# Substitutions in a nanobody against a halobacterial DUF211 protein

The starting design is a nanobody modelled against a helix and a neighbouring strand of its target, a DUF211 domain-containing protein from Halobacteria.

Target sequence: MAAVRRLVIDVLKPHDPPLLTFTKQLAEIESVEGVTSSLIELDQEVQNIKLTFESDDLDFEAIDETIENLGGSVHSVDQVACGDSVVTDRRTLQDG

Starting nanobody: EVQLVESGGGVVQPGGSLRLSCAASGFTISSYFMYWYRQAAGIERELIASISTSGSTYYVDSVKGRFTISRDNSENTMYLQMNSLRAEDTGLYYCTADKATIEDGELTMGKGYWGQGTLVTVSS

Co-folded model of the target and the binder:
């Protein structure tokens, strides 16, 4: 199974808890070594935030569950970077 | 060596008050975001209050109006004033500190420092 090293997602969250507290809760997930959050957009009811997670092996199910417990929801998965190398030979065709 | 040490816990009657302290050593709290968590038996730790480096506070609904978080950077200590205590406030209270960085509108956090907890028992 490929290890997820970086995950970039957009999340819709309620205004409470504030971003600082929301991010702290995510940073304390066992599999998460670091999290970066930024506000994309807000309206009267929700905030749209961008989250970037870094680790040797991210547990997406734990991240998703924590987000849901805080009243948020994953809106999109924008990037996934994996470190498990089940990669066929990838020489660039430009060399030739 | 970095430490957070909670104190001030004890046994108190319903309606009573306690003041918890979280003393930091090995770092200065002035650039740290600080939080109180509590853990009742058989339940995961829950955040109850937070205070930013500038003194902005947040409380969960179950403690809002009864608990007050504060910080005294000159004493390198955070406090939790707990008033109107109820049986459901019984638990182990932890403090935690995180040095978040903010660059170009992005907030980055890693793992925070944690204390060992102080026990609060509310019983008649």
């Amino acid at each position: 199974m490929a290890a997820v090293r970086r995950l970039v997602i957009d999340v819709l969250k309620p205004h409470d808890p504030p971003l600082l507290t929301f991010t702290k809760q995510l940073a304390e997930i066992e599999s998460v070594e670091g999290v970066t959050s930024s506000l994309i957009e807000l309206d009267q009811e929700v905030q749209n935030i961008k989250l970037t997670f870094e680790s040797d092996d991210l547990d997406f199910e734990a991240i998703d569950e924590t987000i849901e417990n805080l009243g948020g929801s994953v809106h999109s998965v924008d990037q996934v970077a994996c470190g498990d190398s089940v990669v066929t030979d990838r020489r660039t065709l430009q060399d030739g | 060596e970095v430490q957070l040490v909670e104190s001030g816990g004890g046994v108190v009657q319903p309606g009573g008050s306690l003041r918890l302290s979280c003393a930091a050593s090995g770092f200065t709290i002035s650039s740290y975001f600080m939080y109180w968590y509590r853990q009742a038996a058989g339940i995961e730790r829950e955040l109850i209050a937070s205070i930013s480096t500038s003194g902005s506070t947040y409380y969960v609904d179950s403690v809002k109006g009864r608990f007050t978080i504060s910080r005294d950077n000159s004493e390198n200590t955070m406090y939790l004033q707990m008033n109107s205590l109820r049986a459901e406030d019984t638990g182990l209270y932890y403090c935690t500190a995180d040095k978040a960085t903010i660059e170009d509108g992005e907030l980055t956090m890693g793992k925070g420092y944690w204390g060992q907890g102080t026990l609060v028992t509310v019983s008649s």

Numbering runs sequentially along each chain, without an antibody scheme. The nanobody's CDR3 loop pairs backbone to backbone with target strand residues Val35 and Ser37 and reaches over the helix spanning Leu19 to Glu28. CDR1, CDR2 and the framework also meet that helix.

All structures and outcomes here are computed predictions, untested by experiment. Each variant alters the working design, meaning the best nanobody so far.

## Gly105Tyr

Gly105 in CDR3 only grazes target Ser37 and Ser38. With tyrosine here, predicted affinity falls sharply, and no reliable binding pose emerges. The loop may need glycine's flexibility or small size.

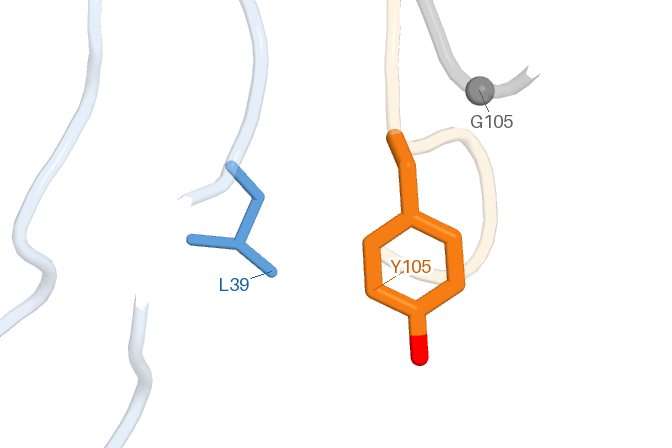
Gly105Tyr near target Leu39, with the old side chain in gray, the new one in orange and the target in blue. Throughout, dashed lines are the polar contacts of just the one model drawn; some don't hold up in repeat predictions, and the text doesn't count them.

## Tyr58His

Tyr58 in CDR2 rests against target Asp16, Pro17, Pro18 and Thr21. The histidine variant's affinity is estimated to be close to that of the working design. Histidine keeps the proline contacts and hydrogen bonds to Asp16, so one flat ring seems able to replace another. Tyrosine stays.

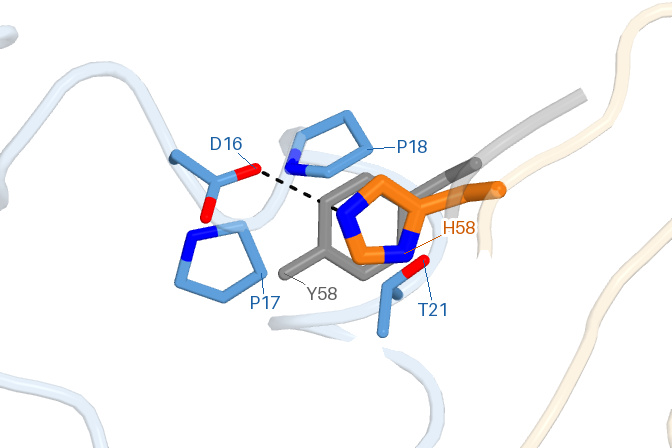
Tyr58His with target Asp16, Pro17, Pro18 and Thr21.

## Thr108Leu

Thr108 in CDR3 hydrogen bonds to target Thr36. Predicted binding with leucine is severely impaired, and the nanobody cannot be placed with confidence. Leucine lacks both threonine's hydroxyl and its strand-favoring branch near the backbone, and either could matter.

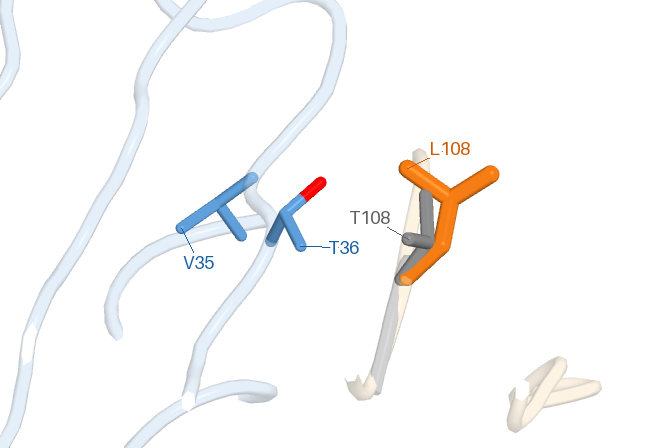
Thr108Leu with target Val35 and Thr36.

## Gly110Asn

Gly110 in CDR3 lightly brushes target Ala27, Glu28, Glu33 and Gly34. With asparagine, modelled affinity falls and the pose becomes uncertain. There may be little room for a side chain where the loop passes the helix and strand.

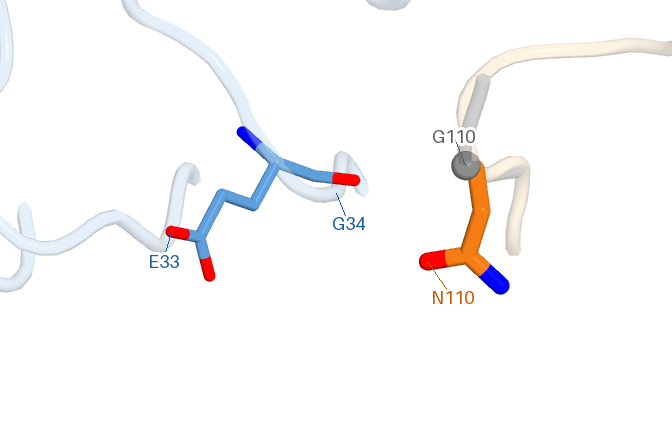
Gly110Asn with target Glu33 and Gly34.

## Met109Ala

Met109 in CDR3 lies against target Leu20, Thr23 and Lys24, while its backbone pairs with Val35. The alanine variant's affinity is estimated to be lower than the working design's. The backbone bond survives, but the side chain reaches only Thr23. Hydrogen bonds from nanobody Thr96 and Trp114 to the helix also disappear. Methionine probably fills space that alanine leaves empty.

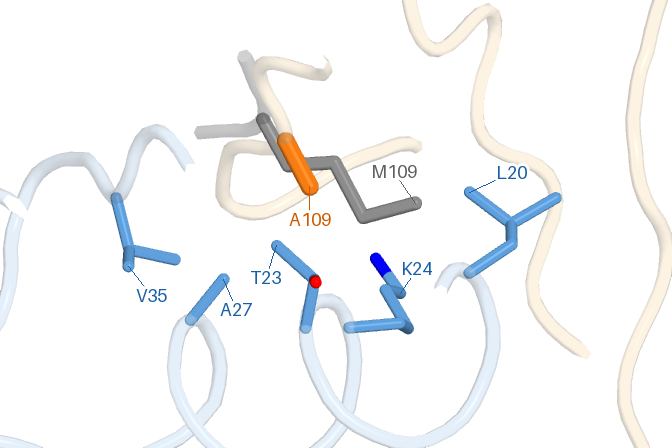
Met109Ala with target Leu20, Thr23, Lys24, Ala27 and Val35.

## Phe33His

Phe33 in CDR1 leans on target Leu20. Predicted binding with histidine is improved, and His33 enters the working design. The new ring touches the same leucine, and nanobody Leu47 gains contact with target Gln25. That contact also appeared in variants that did not improve, so the contacts leave the gain unexplained.

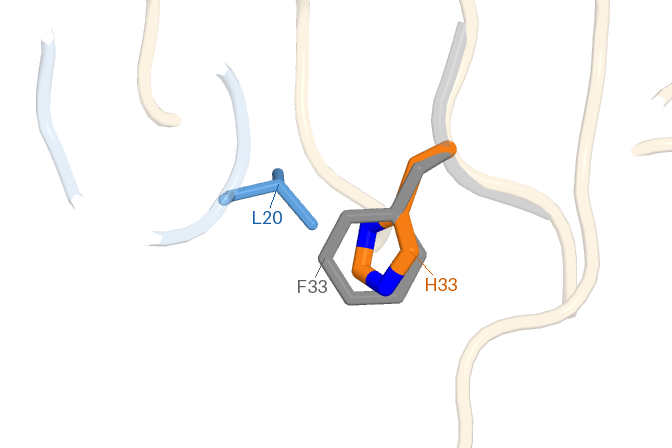
Phe33His with target Leu20.

## Lys111Asn

Lys111 in CDR3 hydrogen bonds to the target backbone at Ala27, Glu28, Ile29 and Val32. With asparagine, computed affinity drops steeply, leaving no dependable pose. The end of a helix exposes carbonyl oxygens that suit lysine's positive tip, and a short, neutral side chain probably cannot cap them as well.

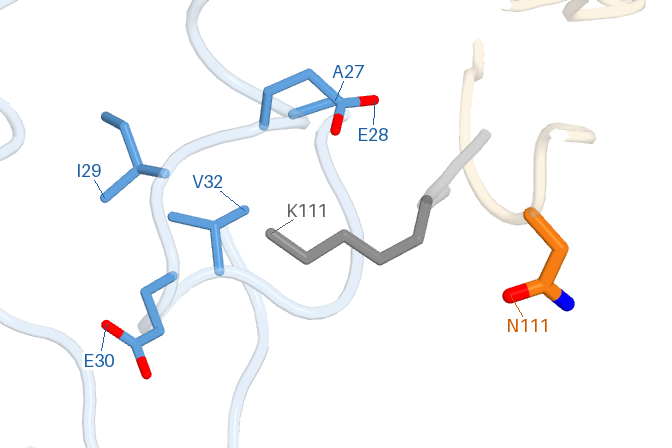
Lys111Asn with target Ala27, Glu28, Ile29, Glu30 and Val32.

## Gly112Lys

Gly112 in CDR3 hydrogen bonds through its backbone to target Glu28. The lysine variant's affinity is estimated to be far below the working design's, and its placement is unresolved. Although lysine could in principle pair with the glutamate, its bulk may prevent the backbone's close approach.

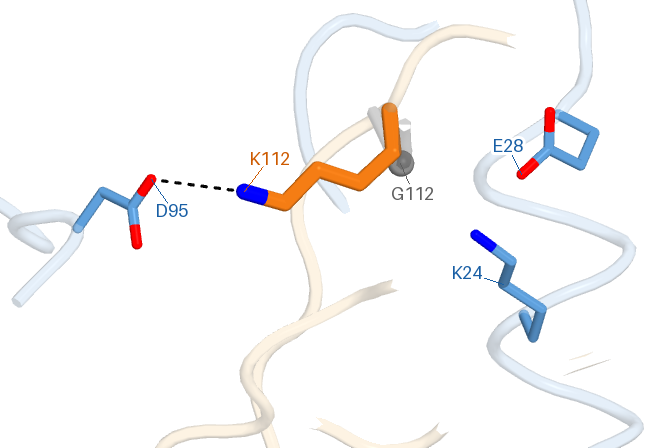
Gly112Lys with target Lys24, Glu28 and Asp95.

## Asp98Trp

Asp98 in CDR3 forms a salt bridge with target Lys24. Binding with tryptophan is predicted to be greatly impaired, with no convincing pose. The large ring likely crowds the site while depriving the lysine of a polar partner.

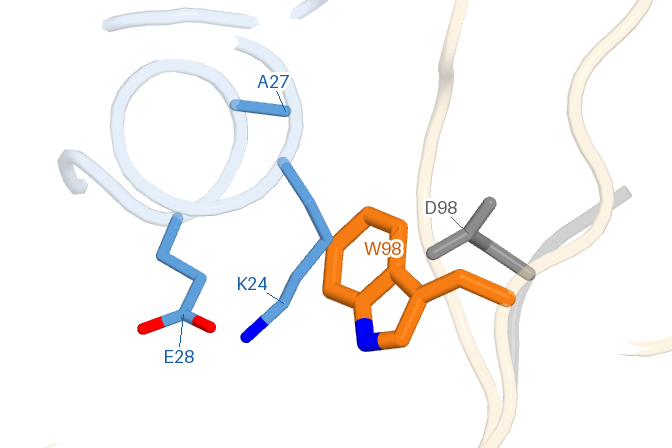
Asp98Trp with target Lys24, Ala27 and Glu28.

## Leu107Ile

Leu107 in CDR3 nestles against target Leu19, Leu20 and Thr23, and its backbone pairs with Ser37. With isoleucine, predicted affinity rises substantially, so Ile107 joins His33 in the working design.

Isoleucine retains the backbone bond and the leucine contacts, while nanobody Tyr37 loses a hydrogen bond to target Gln25. These contacts do not account for the gain. One possibility is that isoleucine, which branches at its beta carbon, steadies the extended shape needed for strand pairing.

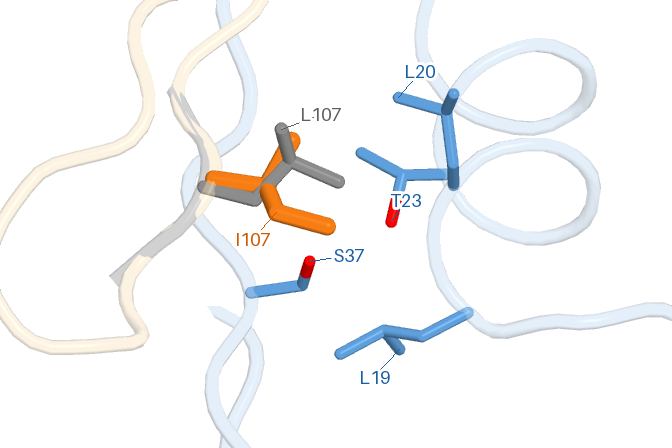
Leu107Ile with target Leu19, Leu20, Thr23 and Ser37.

## Gly112Tyr

Here tyrosine replaces the CDR3 glycine whose backbone bonds to target Glu28. The variant's estimated affinity is much lower than the working design's, and no trustworthy pose is found. Since lysine fares similarly, the likely problem is having a large side chain here at all.

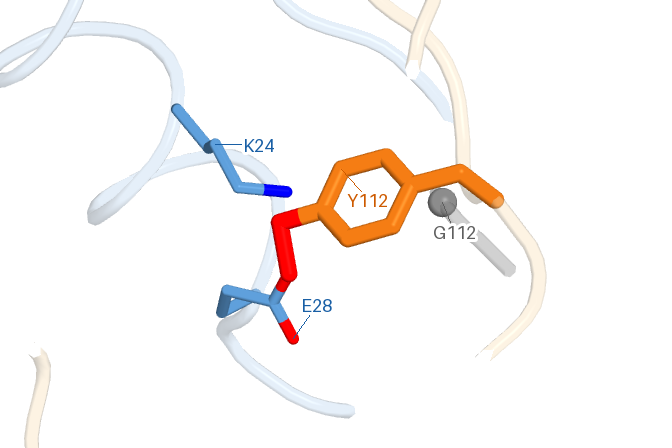
Gly112Tyr with target Lys24 and Glu28.

## His33Phe

His33 in CDR1, which touches target Leu20, reverts to phenylalanine. Modelled binding is impaired, so histidine stays. Phenylalanine still meets Leu20, as nanobody Met109 now does, and nanobody Tyr37 regains its bond to target Gln25. The contacts again offer no explanation, but the preference for histidine holds with either leucine or isoleucine at position 107.

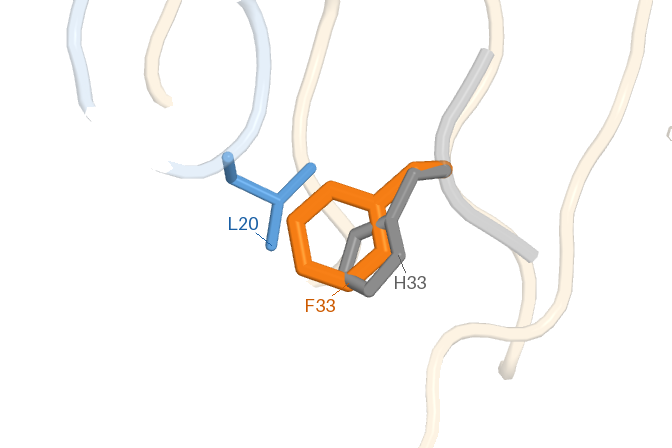
His33Phe with target Leu20.

## Asp98Ser

Asp98 in CDR3 makes its salt bridge to target Lys24 while sitting near the similarly charged Glu28. With serine, expected affinity rises, and Ser98 is carried forward. Serine hydrogen bonds to Lys24, so it plausibly keeps a partner for the lysine while relieving repulsion from Glu28, all without tryptophan's bulk.

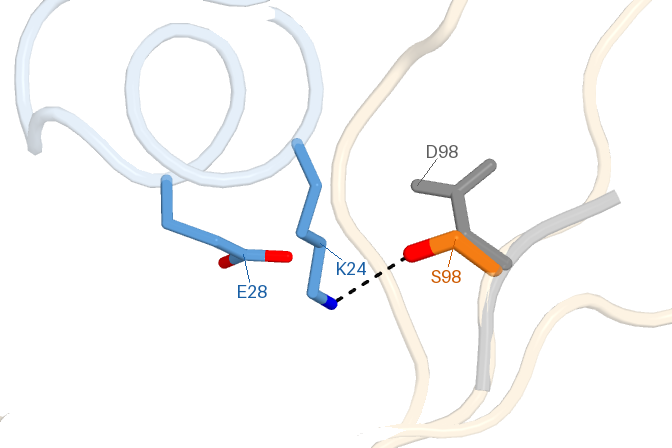
Asp98Ser with target Lys24 and Glu28.

## Met109Ile

Met109 in CDR3 now contacts target Thr23, Lys24 and Ala27, with its backbone still paired to Val35. The isoleucine variant's affinity is estimated to be far lower than the working design's. Those contacts persist, but nanobody Tyr58 loses touch with target Thr21, and nanobody Ile107 with target Thr23. These modest shifts hardly explain so large a drop. Taken with the alanine result, it suggests a need for a long, unbranched side chain.

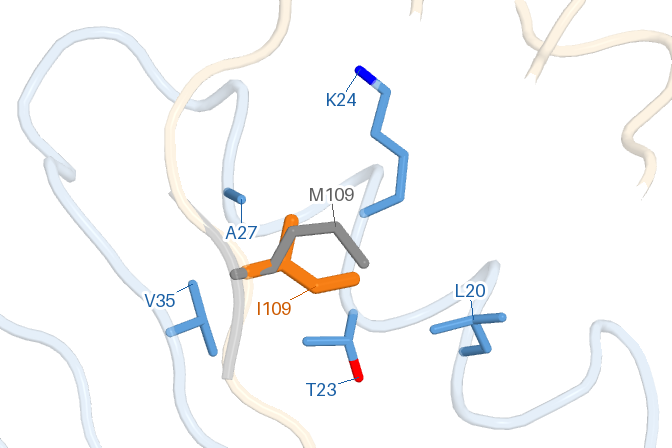
Met109Ile with target Leu20, Thr23, Lys24, Ala27 and Val35.

## Tyr35Lys

Tyr35 in CDR1 lies against target Lys24. With lysine in its place, predicted binding is badly impaired and the pose is unreliable. The substitution removes an aromatic surface and probably brings positive charges together.

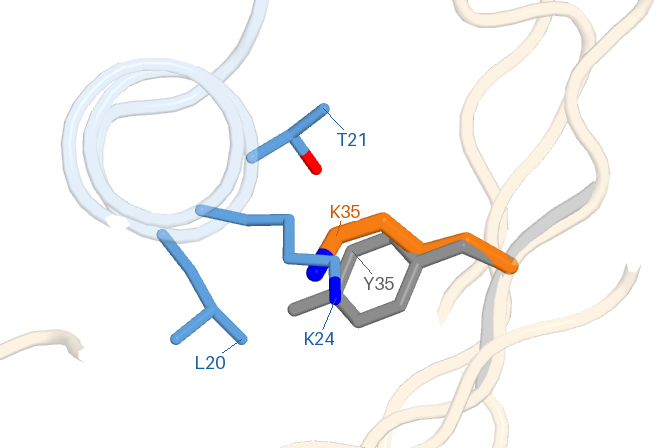
Tyr35Lys, laid onto the working design's pose, with target Leu20, Thr21 and Lys24.

## Tyr35Pro

Proline replaces the same tyrosine beside target Lys24. With this substitution, computed affinity falls a long way. Proline still touches Lys24, and nanobody His33 and Ser98 gain contacts on the helix, while Tyr58 and Met109 each lose some. Loss of the aromatic ring may underlie both results at this position, and proline could also distort the nanobody's backbone.

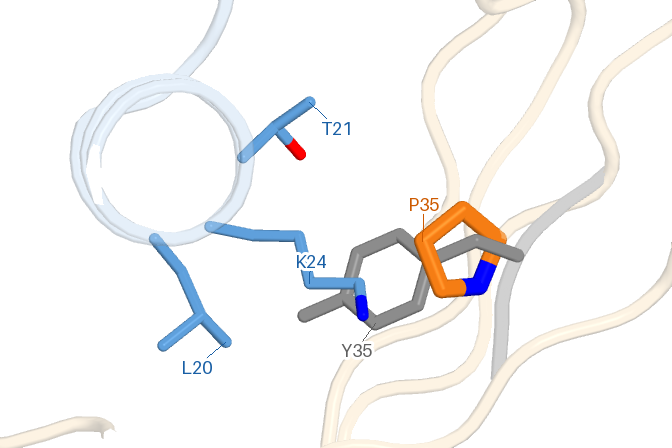
Tyr35Pro with target Leu20, Thr21 and Lys24.

## Tyr58Arg

Tyr58 in CDR2 covers target Asp16, Pro17, Pro18 and Thr21. The arginine variant's affinity is estimated to be lower than the working design's. Arginine touches only Pro18 and forms no salt bridge with Asp16. Nanobody Ser50 loses its hydrogen bond to target Thr21, although nanobody Tyr37 gains helix contacts. Given that histidine is tolerated, the prolines appear to prefer a ring.

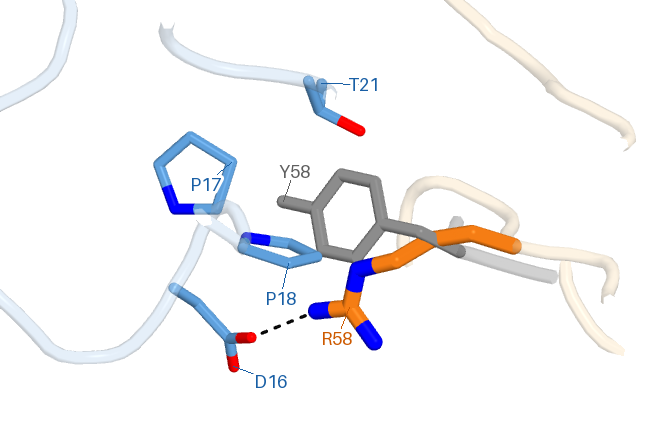
Tyr58Arg with target Asp16, Pro17, Pro18 and Thr21.

## Phe33His/Asp98Ser/Leu107Ile

The best design overall carries Phe33His/Asp98Ser/Leu107Ile. It is predicted to bind far better than the start, and its interface is modelled with confidence.

Final nanobody: EVQLVESGGGVVQPGGSLRLSCAASGFTISSYHMYWYRQAAGIERELIASISTSGSTYYVDSVKGRFTISRDNSENTMYLQMNSLRAEDTGLYYCTASKATIEDGEITMGKGYWGQGTLVTVSS

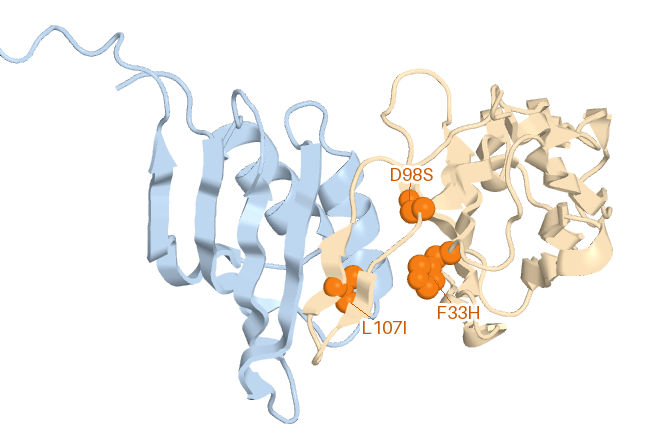
The whole final complex, with the target in pale blue, the nanobody in pale orange and the Phe33His/Asp98Ser/Leu107Ile side chains as orange spheres.

## What this target wants from a binder

The predictions favor a CDR3 that pairs with the target strand while laying hydrophobic side chains on the helix. Of the residues tried, that means isoleucine at nanobody position 107, threonine at 108 and methionine at 109, with Lys111 capping the helix end. At position 98, they favor a small, neutral hydrogen bonding residue that engages target Lys24 without repelling target Glu28.

Outside CDR3, they favor aromatic rings: nanobody His33 on target Leu20, Tyr35 on target Lys24, and tyrosine or histidine at 58 on the target prolines.

They argue against replacing nanobody glycines 105, 110 and 112 with larger residues, adding bulk at 98, shortening or branching Met109, and removing the polar groups of Thr108 or the long, charged side chain of Lys111. A nearby acidic residue on the target is not reason enough to add a positive charge, since both Tyr58Arg and Gly112Lys lower predicted affinity.